# Tuning a helical minibinder against a putative HicB family nuclease

The starting design is an 84-residue helical minibinder that rests two of its helices on a putative HicB family RNase H-like nuclease from Gammaproteobacteria. All structures and binding verdicts here come from computation, not experiment.

Target sequence: MDATKYNITVRKGVFSGEECYEARVLELPDVAEYADSFEEAYALAIDTVETTAEIFAEKGKVMPVPFEPADDFSGRVTLRMPKTMHRAYSRMAEIEDVSLNHLLVNCLSYALGAFNLKYQEYTDSNPNVIPLSKQSPKVKSIKALPIGSSQSTDELQYA

Starting binder: SNFTEEEKKLAKQVLDDAIELARITDENKGFQTLVRLTQRKYNLPLEVMRQIYIIFLKWDLDHPGDWKDYPIKILEQYKKEVDN

Binder helix 2 lies across the target's strands, around target Tyr34 and the acidic Glu18 and Glu33. Binder helix 3 follows a target helix running through Asp47, Thr51, Ile55 and Phe56. Each mutant is compared with the reference, meaning the best design so far, and its changes are dropped unless it takes over that role. Changes always refer to binder residues.

## The contact faces of helices 2 and 3

The first mutant is Arg36Met + Leu46Val. Arg36 packs against target Glu33 and Tyr34 and forms a salt bridge with Glu33, while Leu46 rests on target Asp47. The pair comes out behind in the prediction. Met36 keeps only Tyr34, Val46 moves to target Leu44, and binder Arg50 trades its bridge to target Asp47 for one to Glu54. Losing the charge pair at Glu33 is a plausible cost, though either change could be responsible.

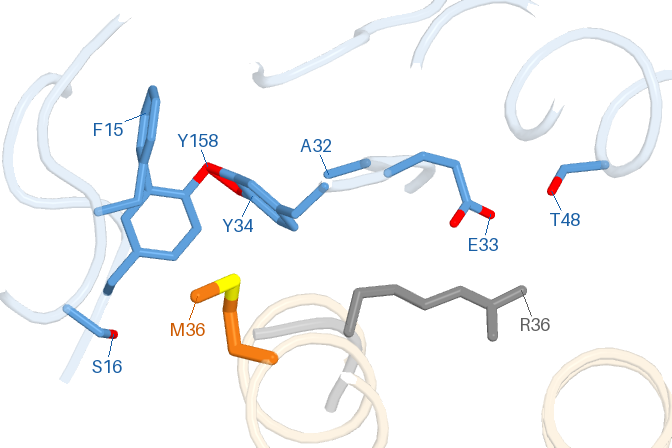
Arg36Met near target Glu33 and Tyr34, with the old side chain gray, the new one orange and target residues blue. These views use one predicted model apiece and draw its polar contacts as dashes; the discussion ignores those that don't recur across predictions.

Next is Arg40His + Tyr53Ser + Ile54Leu. Arg40 bridges target Glu18 and Asp36, Tyr53 lies on target Thr48, Thr51 and Thr52 with a hydrogen bond to Thr52, and Ile54 touches target Thr51 and Ile55. The prediction puts this mutant far behind, without a reliable placement on the target. Histidine is shorter than arginine and mostly neutral, and serine lacks tyrosine's broad ring, so both helices probably lose support.

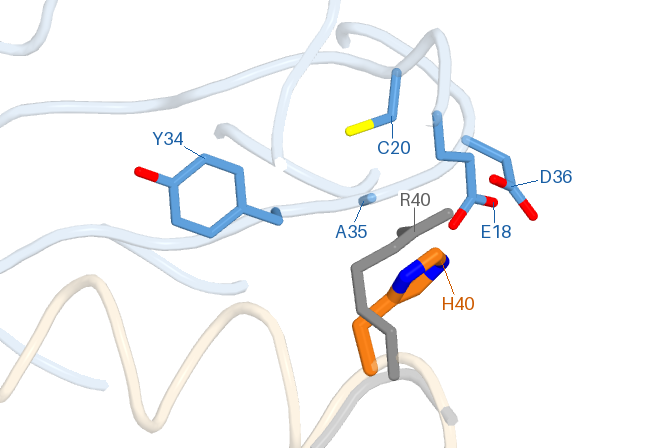
Arg40His, overlaid on the reference pose, near target Glu18, Tyr34 and Asp36.

Arg36Lys + Ile54Met + Lys58Glu revisits the partners of target Glu33 and Thr51 and also changes Lys58, which packs on target Ile55 and Lys59 and pairs with target Glu58. It lands far behind in the prediction. Lys36 and Met54 preserve their predecessors' contacts, but the new glutamate keeps only Lys59. Putting a negative charge beside the target's own Glu58 is the likeliest problem.

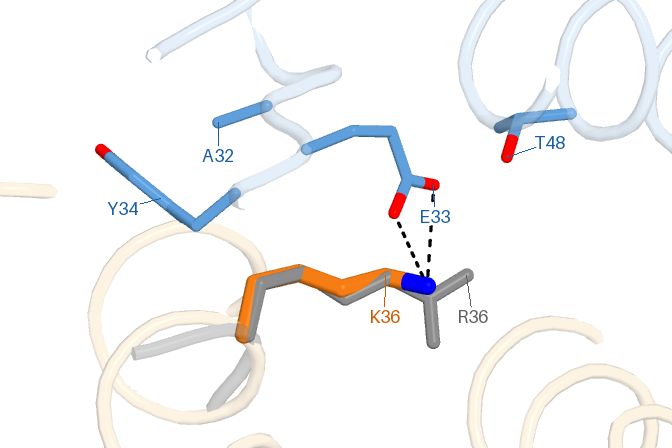
Arg36Lys beside target Glu33 and Tyr34.

In Arg40Phe + Arg50Lys + Leu61Pro, the residues replaced are the arginine between target Glu18 and Asp36, the arginine paired with target Asp47, and a leucine on target Phe56 and Lys59. The predicted result is far behind the reference, and no dependable pose emerges. Phenylalanine cannot form salt bridges, and proline may distort helix 3. With those alongside it, the milder lysine swap cannot be judged.

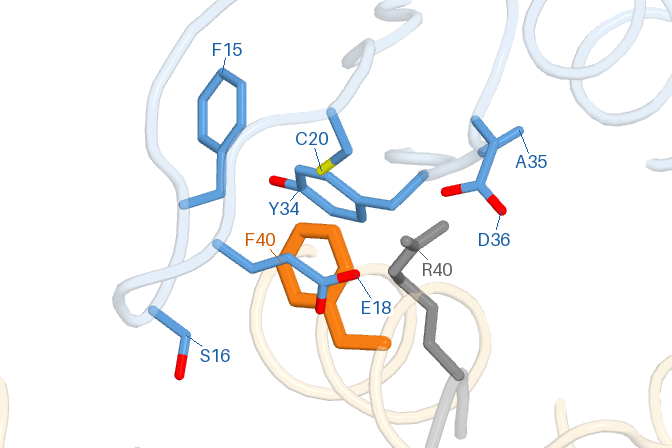
Arg40Phe, overlaid on the reference pose, among target Glu18, Cys20, Tyr34 and Asp36.

Leu37Tyr + Arg50Tyr puts an aromatic ring on each helix. Leu37 nestles against target Phe15, Ser16 and Tyr34, and Arg50 supplies the bridge to target Asp47. This one also falls far behind in the prediction, with its position on the target uncertain. Tyr37 may be too bulky for the leucine's spot, and Tyr50 offers the aspartate no positive charge.

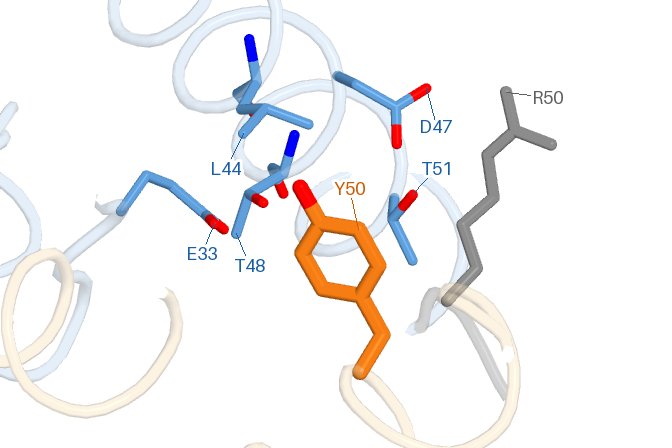
Arg50Tyr, overlaid on the reference pose, near target Asp47, Thr48 and Thr51.

Then comes Leu21Pro + Arg50Pro + Leu57Phe. Leu21 in helix 1 only grazes target Ser16, Arg50 pairs with target Asp47, and Leu57 sits on target Thr52, Ile55 and Phe56. The mutant comes out far behind, and the prediction settles on no trustworthy pose. Proline cannot donate a backbone hydrogen bond, so placing it in two helices probably damages the fold and masks whatever Phe57 does.

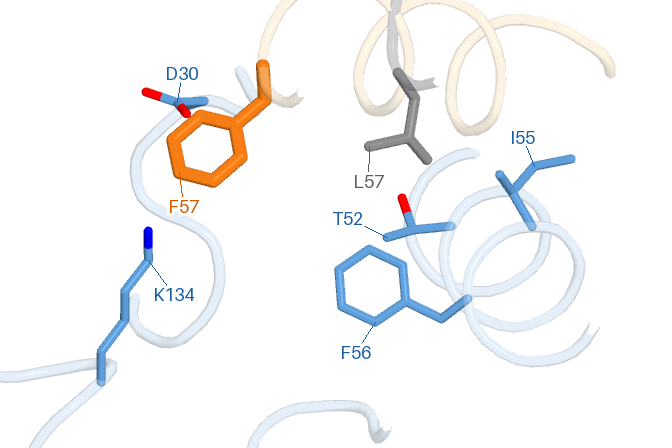
Leu57Phe, overlaid on the reference pose, against target Thr52, Ile55 and Phe56.

Tyr53His + Lys58Tyr changes the ring lying across the target's threonines and the lysine paired with target Glu58. In the prediction it trails by a wide margin. His53 still hydrogen-bonds to target Thr52 but no longer packs on it, Tyr58 replaces the salt bridge with a hydrogen bond, and binder Leu57 loses target Phe56. The inference is that hydrogen bonds alone do not make up for close packing and a matched charge.

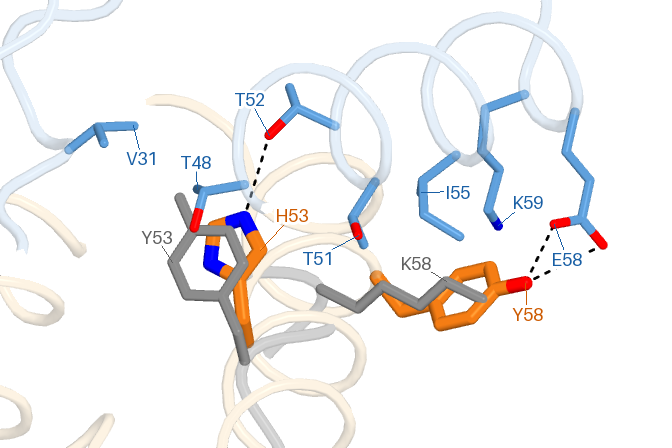
Tyr53His and Lys58Tyr along target Thr48, Thr52, Ile55 and Glu58.

Thr33Asn + Arg50Glu + Tyr53Lys spans both helices. Thr33 hydrogen-bonds to target Arg24 and touches Tyr34, while Arg50 and Tyr53 hold target Asp47 and the threonines. The prediction leaves it far behind, with no convincing docked arrangement. Glu50 would face a like charge, and Lys53 would put a flexible, charged chain where a flat ring fits. Either could be enough.

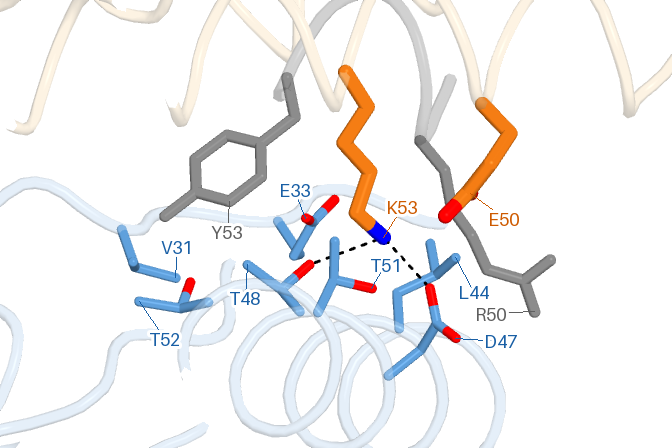
Tyr53Lys and Arg50Glu near target Asp47, Thr48, Thr51 and Thr52.

## In and around the contact face

Leu10Glu + Thr38Ala + Met49Lys involves little direct contact. Leu10 and Thr38 have no consistent target partner, and Met49 just brushes target Glu33 and Leu44. This mutant comes out ahead in the prediction and becomes the reference.

Lys49 only skims Leu44, but the pose shifts and binder Lys41 gains a salt bridge with target Glu18, while the Thr33 hydrogen bond to target Arg24 disappears. Extra positive charge near an acidic surface may help, as may small adjustments within the binder. No single change can take the credit.

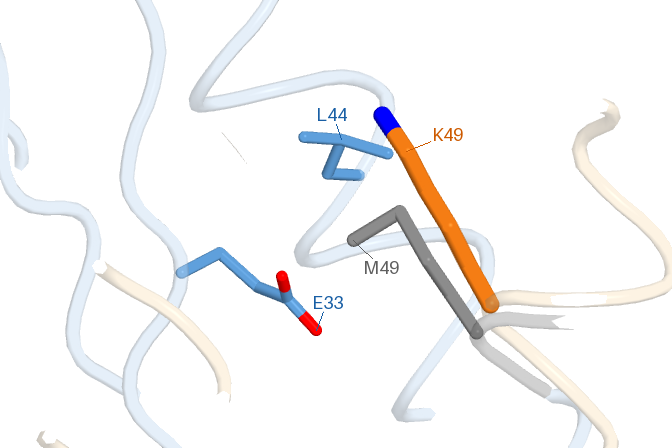
Met49Lys near target Glu33 and Leu44.

On this new background comes Arg36Met + Leu61Ala. Arg36 still bridges target Glu33 and touches Tyr34, and Leu61 now packs on target Phe56 and Lys61. Predicted binding drops far behind. Met36 again keeps only Tyr34, Ala61 touches only target Lys59, and the shifted pose gives up the Lys41 bridge. Methionine cannot pair with Glu33 and alanine appears too short for Phe56, so both ends of the interface probably loosen.

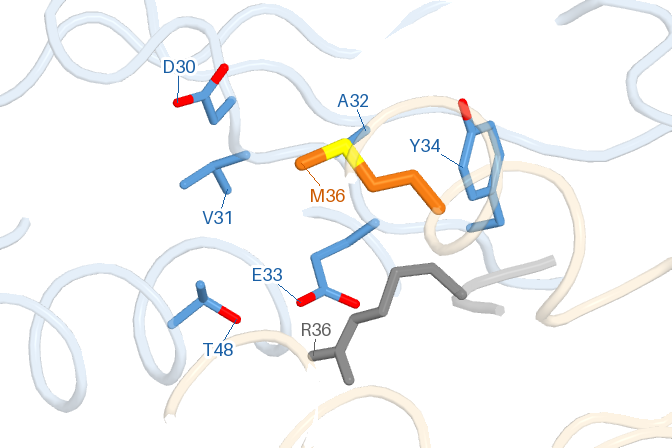
Arg36Met near target Ala32, Glu33 and Tyr34.

Asp26Glu + Trp59Tyr + Gln77Glu changes residues in a loop, helix 3 and helix 4, none in steady contact with the target. It finishes behind in the prediction. The replacements make no steady contact either. As the pose shifts, binder Thr33 regains its bond to target Arg24 and Lys41 loses target Glu18. These contacts give no clear explanation.

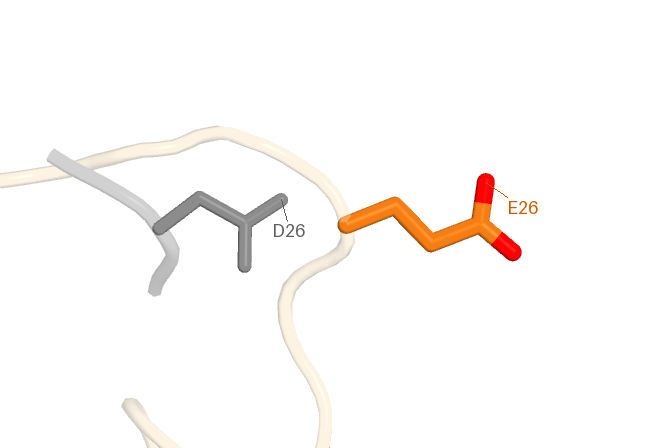
Asp26Glu, with the old binder overlaid on the new pose and no target residue close enough to draw.

Leu37Gln + Leu46Tyr + Lys58Thr replaces the leucine on target Phe15 and Tyr34, the leucine on target Asp47, and the lysine paired with target Glu58. The prediction places it behind the reference. Gln37 hydrogen-bonds to Tyr34 but loses Phe15, Tyr46 and Thr58 hardly reach the target, and binder Arg50 lets go of Asp47. The new polar contact seems poor compensation for the lost packing and charge pairing.

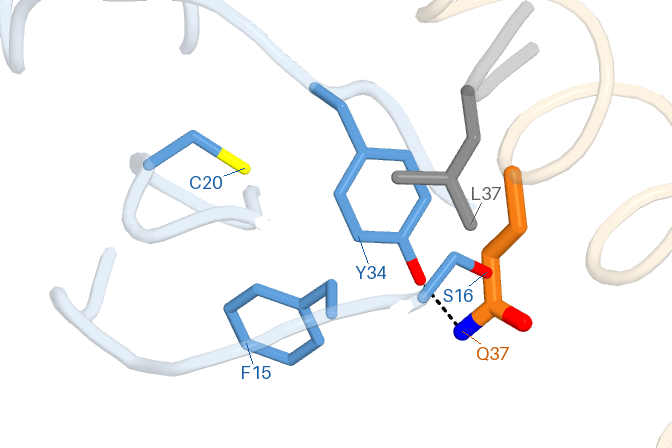
Leu37Gln beside target Phe15, Ser16 and Tyr34.

With Gln32Tyr + Leu57Tyr, the old residues are a glutamine that now just grazes target Asp30 and the leucine on target Thr52, Ile55 and Phe56. The mutant ends up far behind in the prediction. Tyr32 makes only glancing contact, and Tyr57 keeps the leucine's partners in a shifted pose. The contacts do not explain so large a drop, although a bigger, more polar ring may fit poorly at position 57.

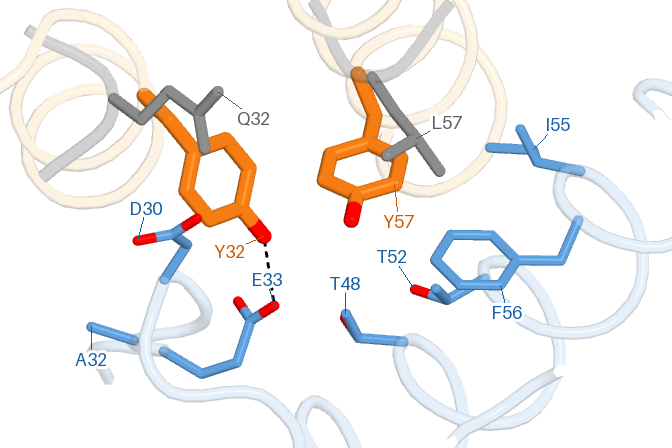
Leu57Tyr and Gln32Tyr near target Asp30, Thr52, Ile55 and Phe56.

Ala11Ser + Trp59Tyr changes two residues with no lasting hold on the target. The prediction moves this pair ahead, and it is carried forward as the reference.

Neither new side chain makes steady contact, but the binder resettles. Thr33 recovers its hydrogen bond to target Arg24 and packs on Ala32, and Arg40 gains a hydrogen bond to the backbone of target Tyr34, while the Lys41 bridge and Leu46 packing go. The benefit is presumably indirect. Trp59Tyr also appeared in a mutant that fell behind, so it cannot be credited alone.

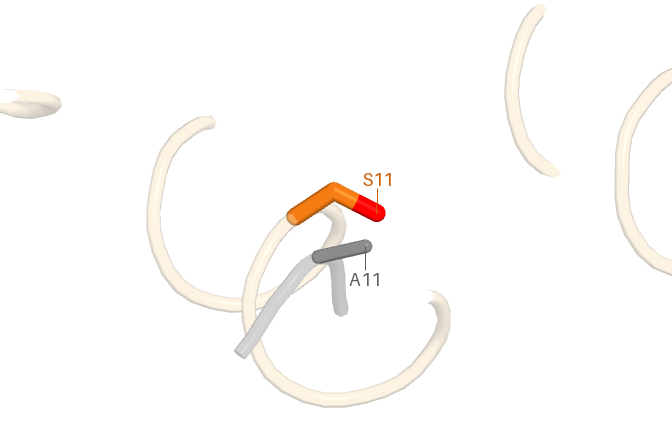
Ala11Ser, with the old binder overlaid on the new pose and no target residue within drawing range.

## Helices 1 and 4 and the loops

Glu76Lys + Gln77Glu alters the charges of neighboring helix 4 residues, neither with a stable target contact. It comes out far behind in the prediction. Both replacements stay off the target, yet the pose shifts, with binder Tyr53 losing target Val31 and Leu61 losing target Lys59. Altered charge interactions within the binder are possible, but the contacts leave the size of the loss unexplained.

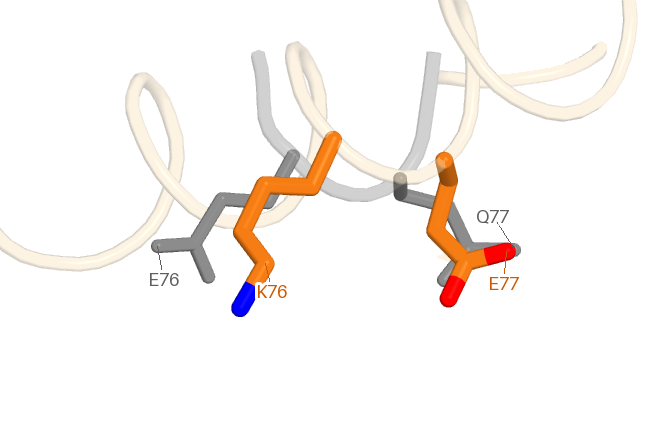
Glu76Lys and Gln77Glu, with no target residue near enough to show.

Now take Val14Ile + Asp26Glu + His63Lys. Val14 and His63 have no regular target partner, but in this reference Asp26 forms a salt bridge with target Lys143. The prediction has the mutant well behind. None of the new residues makes steady contact, and binder Arg40 loses its bond to the target backbone. Glutamate keeps the charge, but its extra length may spoil the geometry of the bridge.

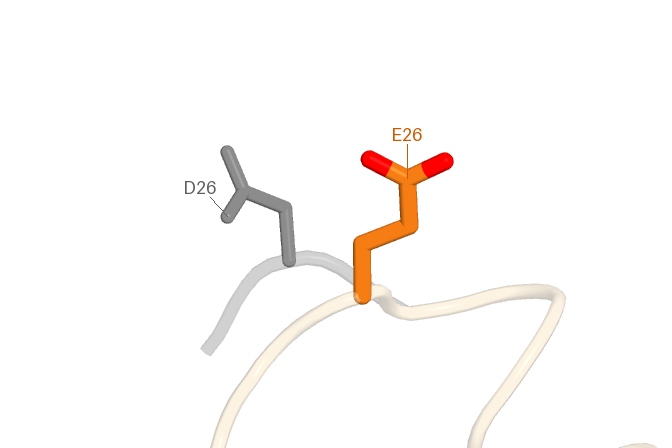
Asp26Glu, shown with the old binder laid over the new pose and no target residue in range.

Val14Ile + Gly30Glu + Glu76Lys combines two positions lacking steady contact with a loop glycine that lightly touches target Ser136 and Val139. It too sits far behind in the prediction. The binder adopts a different pose, in which Glu30 has no consistent partner. Glycine may provide clearance or a backbone turn that glutamate cannot, though the other changes remain suspects.

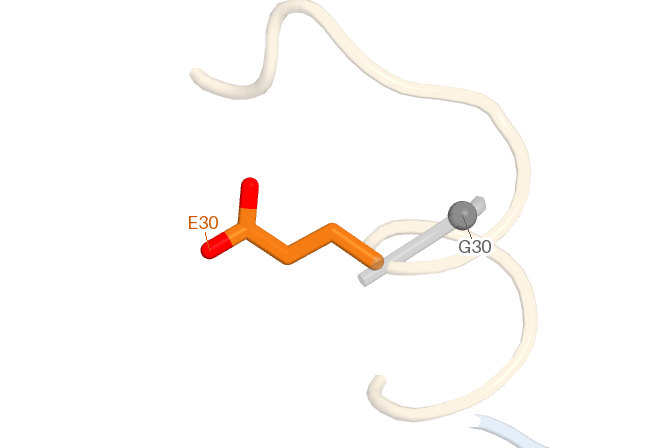
Gly30Glu, with the old binder superposed on the new pose and no target residue close enough to appear.

Asp26Glu + His63Lys + Glu76Lys replaces the partner of target Lys143 and two residues without steady contacts. This combination comes out far behind in the prediction. The Lys143 bridge again vanishes, and the shifted binder loses its Thr33 packing on target Ala32, its Tyr53 packing on target Val31, and the Arg40 backbone bond. Each of these changes recurs among the mutants that trail, but none is tested alone, so the blame stays shared.

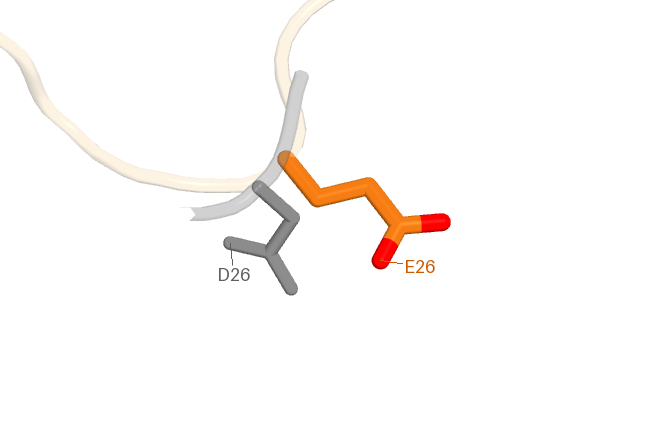
Asp26Glu, with the old binder placed on the new pose and no nearby target residue to draw.

## The whole interface

The best design overall is the start plus Leu10Glu + Ala11Ser + Thr38Ala + Met49Lys + Trp59Tyr. It comes out far ahead of the start in the prediction, with a confidently modelled interface.

Final binder: SNFTEEEKKESKQVLDDAIELARITDENKGFQTLVRLAQRKYNLPLEVKRQIYIIFLKYDLDHPGDWKDYPIKILEQYKKEVDN

Besides the contacts of helices 2 and 3, the model shows the binder engaging a stretch near the target's C-terminus. Binder Trp67 and Tyr70 pack on target Lys138, Ala22 and Pro71 on Ile142, and Ile72 on Leu145. Binder Asp60 pairs with target Lys138, although it remains near the like charge of target Asp30.

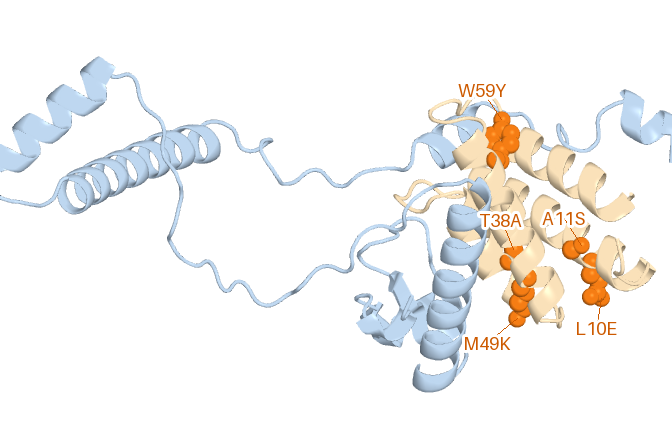
The final complex, with the target pale blue, the binder pale orange and side chains that differ from the start as orange spheres.

## What this target wants from a binder

Because every mutant combines changes, these preferences are inferences. The predictions favor long, positive side chains facing the target's acids: binder Arg36 at Glu33, Arg40 at Glu18 and Asp36, Arg50 at Asp47, and Lys58 at Glu58. In the other direction, the preferred model pairs binder Asp26 and Asp62 with target Lys143 and Lys59.

Between these charges, the predictions favor close packing. Binder Tyr53 covers the target's threonines, Leu37 fits against Phe15 and Tyr34, and Ile54, Leu57 and Leu61 share the patch around Ile55 and Phe56. The small, polar binder Thr33 serves target Arg24.

The predictions argue against removing or reversing those charges, putting prolines within helices, trimming the packing residues, or replacing the central leucines with bulky rings. They favor leaving the main contacts intact and exploring the positions around them, with care, since changes with no steady target contact can move the predicted binding either way.